# Side-chain swaps in a nanobody against a phage head closure protein

The site on this Oscillospiraceae phage head closure protein poses a mixed chemical problem. Its strands display a tryptophan, a proline and small nonpolar residues among acidic and basic side chains, so a binder must cover greasy surface without stranding charges or backbone polar groups. All structures and binding effects here are model predictions, not experimental findings.

Target sequence: MCDFDTPVKLIAVTVTGRDDIGNPIRKETVTAVWAQLKSITRAEFQAAGAIGLKPSMLVVVPEADYNSETLVELDDVRYTVYRTFLAGENRELYVIGKGGEADVSKGG

Starting nanobody: QVQLVESGGGSVQPGGSLRLSCVVSGYTVSDLLIGWFRQVPGKGLEWVSGINTYKGRTYYADSVKGRFTISQDNAKNTVYLQMNSLKPEDTAMYYCAALPLVSDSSDNPFYWGKGTQVTVSS

Backbone model:
Amino acid sequence: MCDFDTPVKLIAVTVTGRDDIGNPIRKETVTAVWAQLKSITRAEFQAAGAIGLKPSMLVVVPEADYNSETLVELDDVRYTVYRTFLAGENRELYVIGKGGEADVSKGG
Amino acid sequence: QVQLVESGGGSVQPGGSLRLSCVVSGYTVSDLLIGWFRQVPGKGLEWVSGINTYKGRTYYADSVKGRFTISQDNAKNTVYLQMNSLKPEDTAMYYCAALPLVSDSSDNPFYWGKGTQVTVSS
């Protein structure tokens, strides 16, 4: 039983057309939900780091409230959902913030 | 432009009941994500209860589960918090707060009422 004590905004972005010079026109649909915030486990932090990601947190929402949004906003900060997991009646959203993507330098 | 006005606070003895109201103006209550928070002076805000007014799903902190009930009345544009079996630790200023459930911009602020005091003491 989880406490869904945190209001978050789930943001879906769609391309609705193109402007006069061919740039995509994007529309955001913002849906507010009650969510539970959890810390990323040590194992998940290590697994994400192996593919160059630095996860910020786990956002848990009821599955019924999730519509495949790829952005989450909390306290005016946007996070990108990099993976999800269905856990019973809830969807776990694994998110990274700006700066959560590791710079990967390749040696020649 | 959205305004939230709380009422229904007061003083009661332990074991008593109160019903708080949050009257919404400038927006339709069924289009809001609404919750109740409380604060004891000198302490941080504590989330108490939330409702997704479109889907009717309700949420409660463990400390109030079974004693408090959140509900809505769309005809009166109002959200309620029925508080039963009140304890001295429920003494706090109670605030309602809301966000639009669905919008085309994330710029909408979280709207807060000014609060209503609840005091539980012998």

Numbering is sequential along each chain, with no antibody scheme. At the start, binder L33, F37, W47 and Y59 surround target W34, while CDR3 forms backbone hydrogen bonds with target V30 and A32. Every swap is in the binder, and each candidate is built from and compared with the reference, the best design so far.

## I34->M + N52->F

This candidate is predicted to be a much weaker hit than the reference. Binder I34 (CDR1) and N52 (CDR2) only graze target W34, with N52 also near target D65. The candidate has no reliable bound structure, and such faint contacts do not explain why.

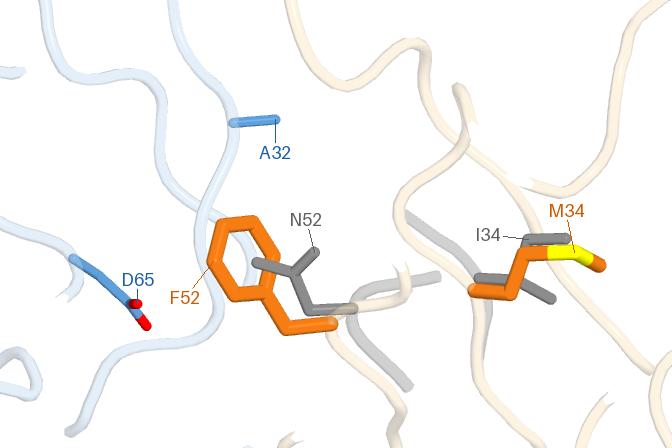
N52->F and I34->M near target A32 and D65, with old side chains gray, new ones orange and target residues blue. In every panel, a dashed line is a polar contact in that particular model; the discussion ignores those that don't recur across predictions.

## L33->A + R57->A + S103->F

After these swaps, a large loss in affinity is expected. Binder L33 (CDR1) rests against target P7, A32, V33 and W34, R57 (CDR2) against target P62, and S103 (CDR3) bonds backbone to backbone with target V30. The alanines remove packing surface and phenylalanine adds bulk, but with no dependable pose their effects cannot be separated.

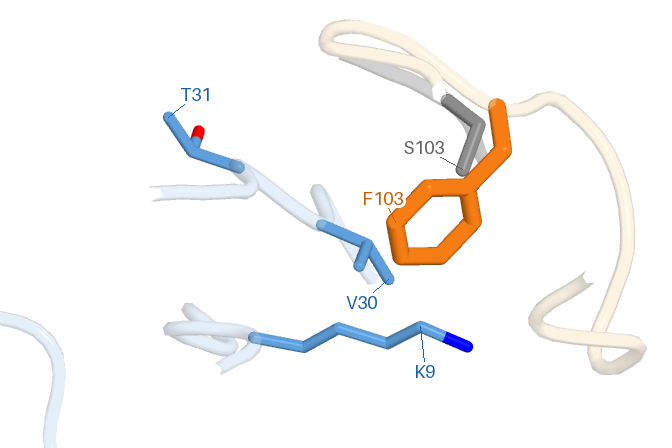
S103->F overlaid on the earlier pose, with target K9, V30 and T31.

## G35->A + N52->D + S106->P

Association is predicted to be strongly disfavored, and the placement becomes uncertain. Binder G35 (CDR1) and N52 make only marginal contact. Binder S106 (CDR3), however, lies against target V30 and hydrogen-bonds to target E73, R78 and, through backbone, K9. Proline lacks both the hydroxyl and the backbone NH, making it a plausible but unproven cause.

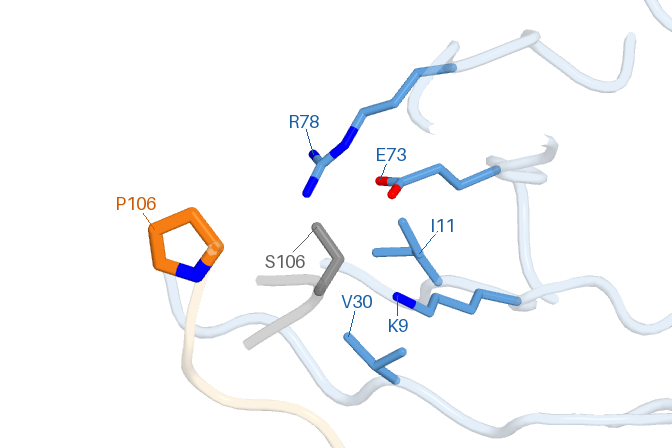
S106->P overlaid on the earlier pose, with target K9, V30, E73 and R78.

## D104->E

This swap is predicted to strengthen binding. In CDR3, aspartate hardly reaches target K27 and E28, whereas glutamate lies along K27 and forms a salt bridge with it. The extra methylene apparently supplies the needed reach. Although binder K65 no longer leans on target M1, the candidate becomes the reference.

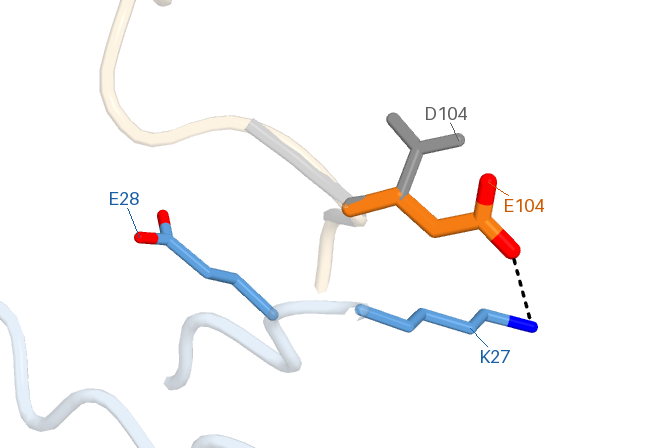
D104->E beside target K27 and E28.

## L33->F

With phenylalanine in place, the binder is expected to underperform the reference by a wide margin. Leucine nestles among target P7, A32, V33 and W34, while the variant finds no credible pose. Both side chains are nonpolar, so shape probably matters here as well as hydrophobicity.

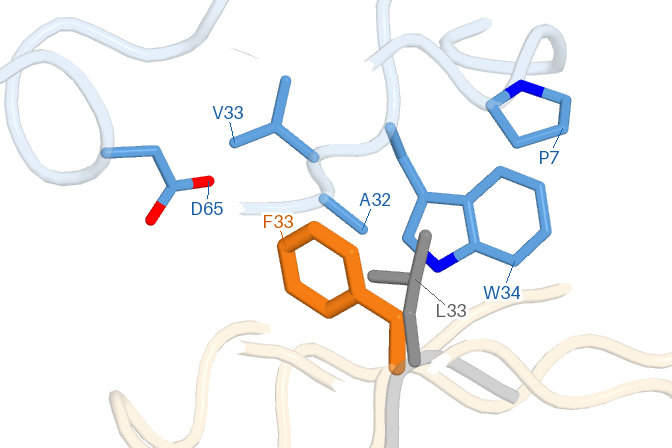
L33->F among target P7, A32, V33 and W34.

## G50->I + L101->V

This variant's predicted engagement fades sharply, leaving no trustworthy pose. Binder G50 (CDR2) skims target W34, and isoleucine may crowd that ring. Binder L101 (CDR3) pairs with the backbone of target A32, a bond valine could in principle keep. Neither swap is isolated.

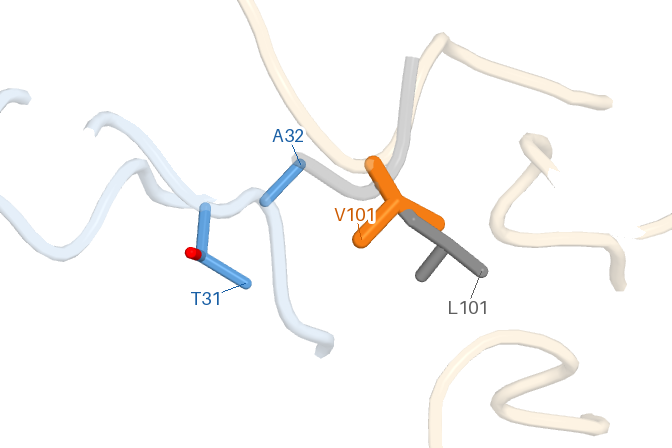
L101->V beside target T31 and A32.

## N108->E + F110->M

This candidate is a stronger predicted hit and becomes the reference. Both CDR3 positions keep their contacts: binder 108 its backbone hydrogen bond to target K9, and 110 its packing against target P7. An acid near lysine and a flexible chain over proline are chemically reasonable, but no new contact explains the gain or singles out either swap.

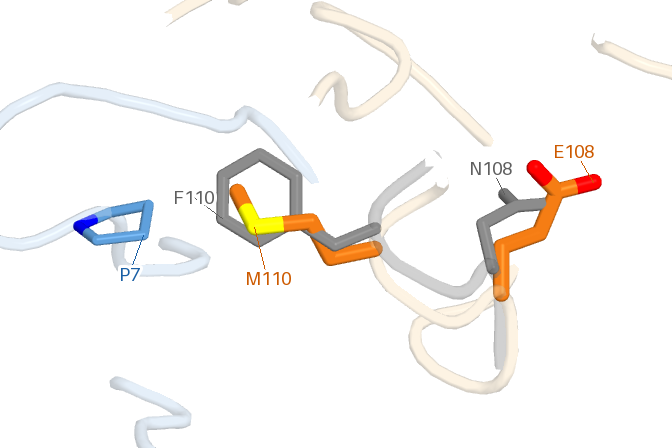
F110->M and N108->E, with target P7.

## L101->I

After this swap, the model gives parity in affinity, and the reference stands. Isoleucine keeps the main-chain hydrogen bond to target A32, consistent with an interaction that does not directly involve the side chain.

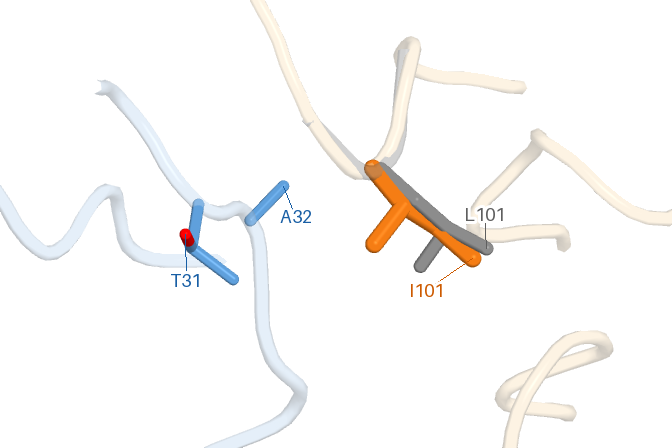
L101->I beside target T31 and A32.

## I51->Y + Y54->L + L101->I

Association is predicted to be favored over the reference. In CDR2, binder position 51 trades its backbone hydrogen bond to target W34 for a glancing contact, and binder I34 gains such a bond. Position 54 has no stable target contact before or after, and I101 still pairs with target A32.

Because L101->I is neutral alone, the CDR2 swaps may contribute, perhaps by resettling the binder around the tryptophan. All three swaps are carried forward.

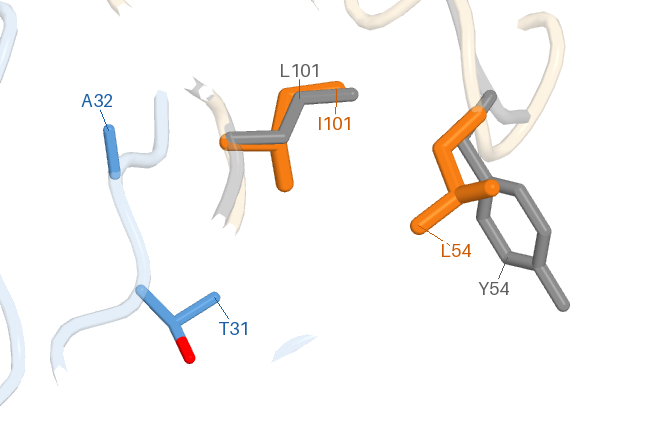
L101->I and Y54->L, with target T31 and A32.

## G50->T + S103->A + E108->Y

These swaps are predicted to weaken binding greatly, and no pose is well supported. Threonine adds bulk beside target W34. Binder S103 and E108 make backbone hydrogen bonds to target V30 and K9, respectively, and the new side chains might shift the loop that presents them. The cause remains unresolved.

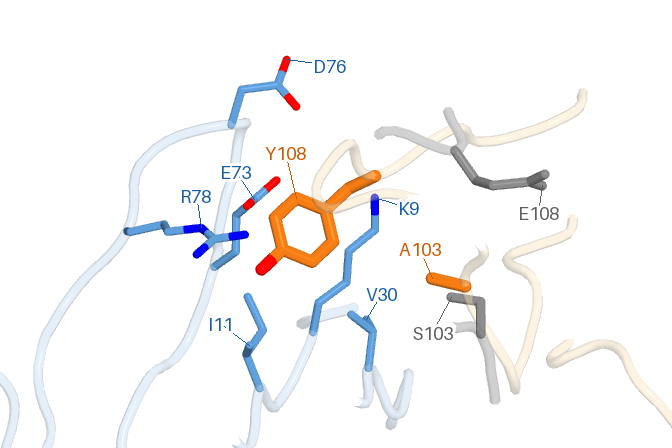
E108->Y and S103->A overlaid on the earlier pose, with target K9, V30, E73 and R78.

## L33->N + Y51->H

With this pair in place, the modelled binder falls far short of the reference and lacks a settled pose. Binder L33 by now covers target A32, V33 and W34, while Y51 only brushes W34. Putting a polar amide against that nonpolar patch is the likelier problem.

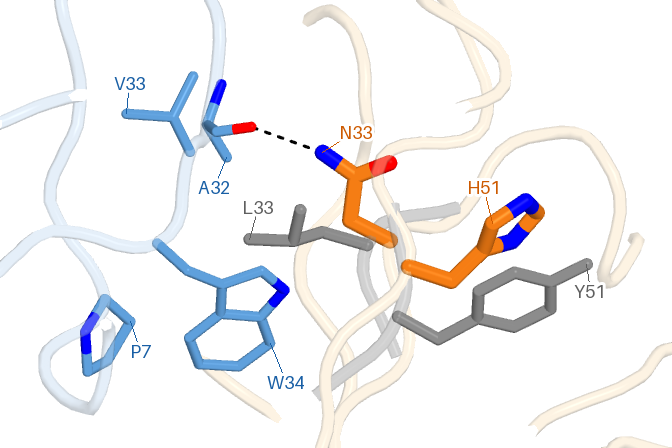
L33->N and Y51->H, with target P7, A32, V33 and W34.

## I34->L + S105->V

Predicted engagement remains steady, so the reference is unchanged. Binder L34 preserves the backbone hydrogen bond to target W34, and V105 (CDR3) meets target V30 as lightly as serine does. Neither new side chain adds appreciable contact.

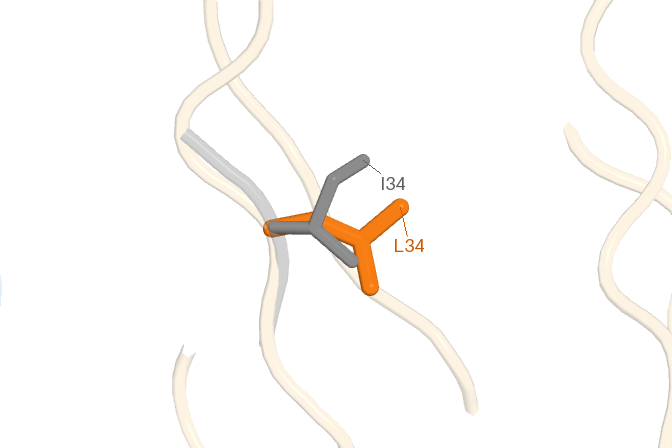
Close-up of I34->L, with no target residue near enough to draw.

## L33->F + N52->D + S103->K

This candidate is predicted to be a far weaker hit, with no convincing placement. L33->F is already damaging alone and could account for the result. Any added cost of an acid near target D65, or of a long lysine where the binder pairs with target V30, is masked.

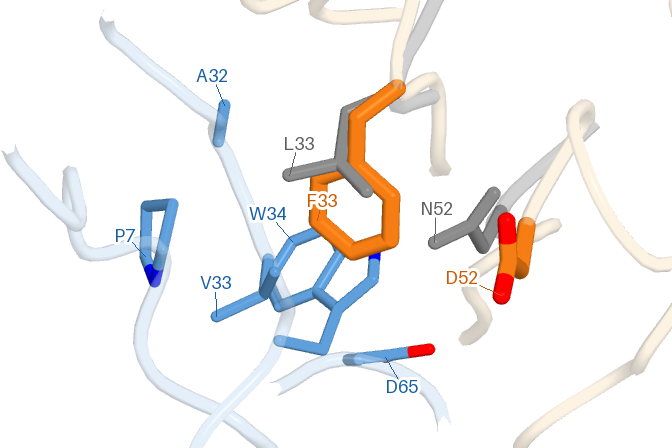
L33->F and N52->D overlaid on the earlier pose, with target A32, V33, W34 and D65.

## L33->M + S103->W + S106->W

After these swaps, computed affinity drops steeply and the pose is unresolved. Methionine changes the shape facing target A32, V33 and W34. The tryptophans replace small serines beside target V30, and one removes the hydroxyl near target E73 and R78. Crowding is plausible, though no swap can be blamed individually.

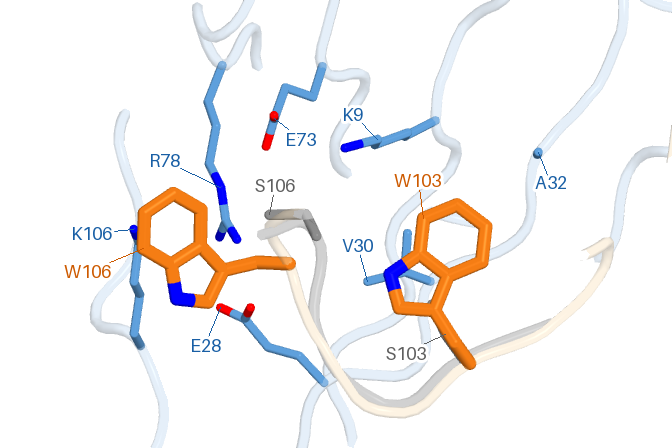
S106->W and S103->W, with target K9, V30, E73 and R78.

## G35->S

Association is predicted to be heavily disfavored. Serine presses on target W34 where glycine scarcely meets it, and binder L33 regains target P7. However, binder I34 loses its backbone hydrogen bond to W34, F37 leaves that ring, and W47 loses target D3. Even a small side chain here appears to displace its neighbors, which would also fit the earlier alanine candidate.

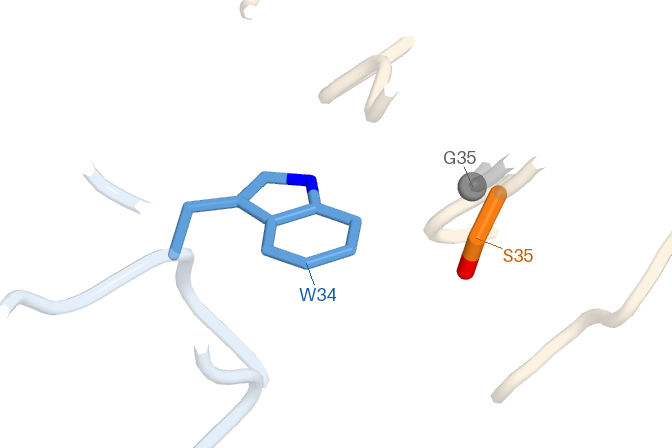
G35->S beside target W34.

## G50->Y + S106->D

This pair is predicted to weaken binding severely, yielding no reliable complex. Tyrosine puts a large ring beside target W34. Aspartate could attract target R78, but it sits near acidic target E73 and cannot donate a hydrogen bond as serine's hydroxyl does. Either swap could be responsible.

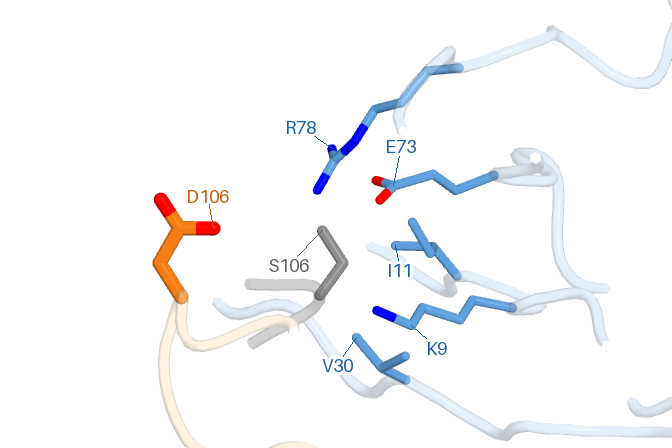
S106->D overlaid on the earlier pose, with target K9, V30, E73 and R78.

## Y59->F

With phenylalanine at this CDR2 position, the binder is expected to match the reference, which is retained. The ring still covers target F4 and W34 and adds target P62, while binder K55 loses its hydrogen bond to the backbone of target A64. The tyrosine hydroxyl seems dispensable.

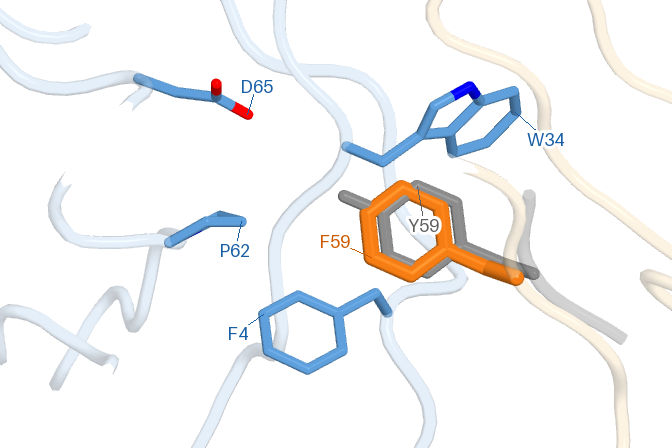
Y59->F among target F4, W34, P62 and D65.

## Y59->E + S103->F

This variant's engagement likely fades drastically, and its pose is indeterminate. Glutamate replaces the ring against target F4 and W34 with a charge, a poor partner for nonpolar surface. Phenylalanine also adds bulk beside target V30, so the loss cannot be assigned to position 59 alone.

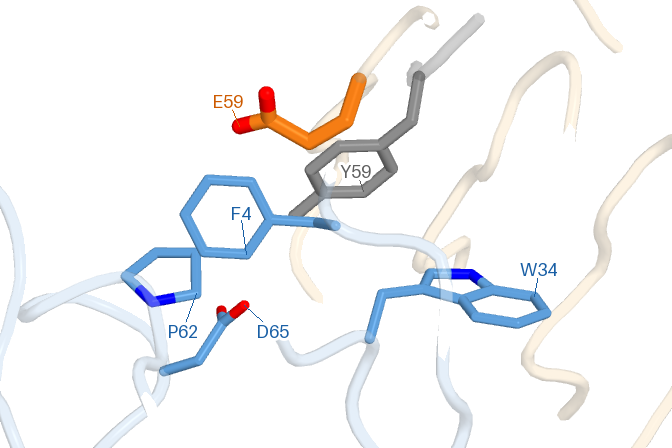
Y59->E among target F4, W34, P62 and D65.

## The final design and what the target favors

The best design carries I51->Y + Y54->L + L101->I + D104->E + N108->E + F110->M. It is predicted to bind far better than the starting nanobody, with a confidently modelled interface.

Final sequence: QVQLVESGGGSVQPGGSLRLSCVVSGYTVSDLLIGWFRQVPGKGLEWVSGYNTLKGRTYYADSVKGRFTISQDNAKNTVYLQMNSLKPEDTAMYYCAALPIVSESSDEPMYWGKGTQVTVSS

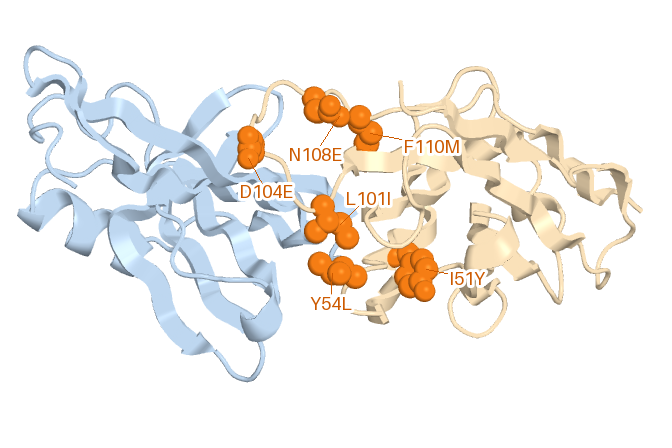
The final complex, with the target pale blue, the binder pale orange and changed side chains as orange spheres.

The predictions favor a close nonpolar fit around target W34, supplied by binder L33, framework F37 and W47, and an aromatic ring, tyrosine or phenylalanine, at 59. Glycine appears to leave necessary room at binder 35, and possibly at 50.

Along the target strands, they favor preserving the backbone hydrogen bonds from binder 101, 103 and 108 to target A32, V30 and K9. Leucine or isoleucine serves at 101, while serine at 106 suits target E73 and R78. Glutamate at 104 reaches target K27, the only gain traced to a single swap, and E108 and M110 are favored as a pair.

The clearest changes to avoid are phenylalanine at binder 33 and serine at 35. Other replacements of L33, and any tried at G50, N52, S103 or S106, also accompany large predicted losses, though only in combination with other swaps.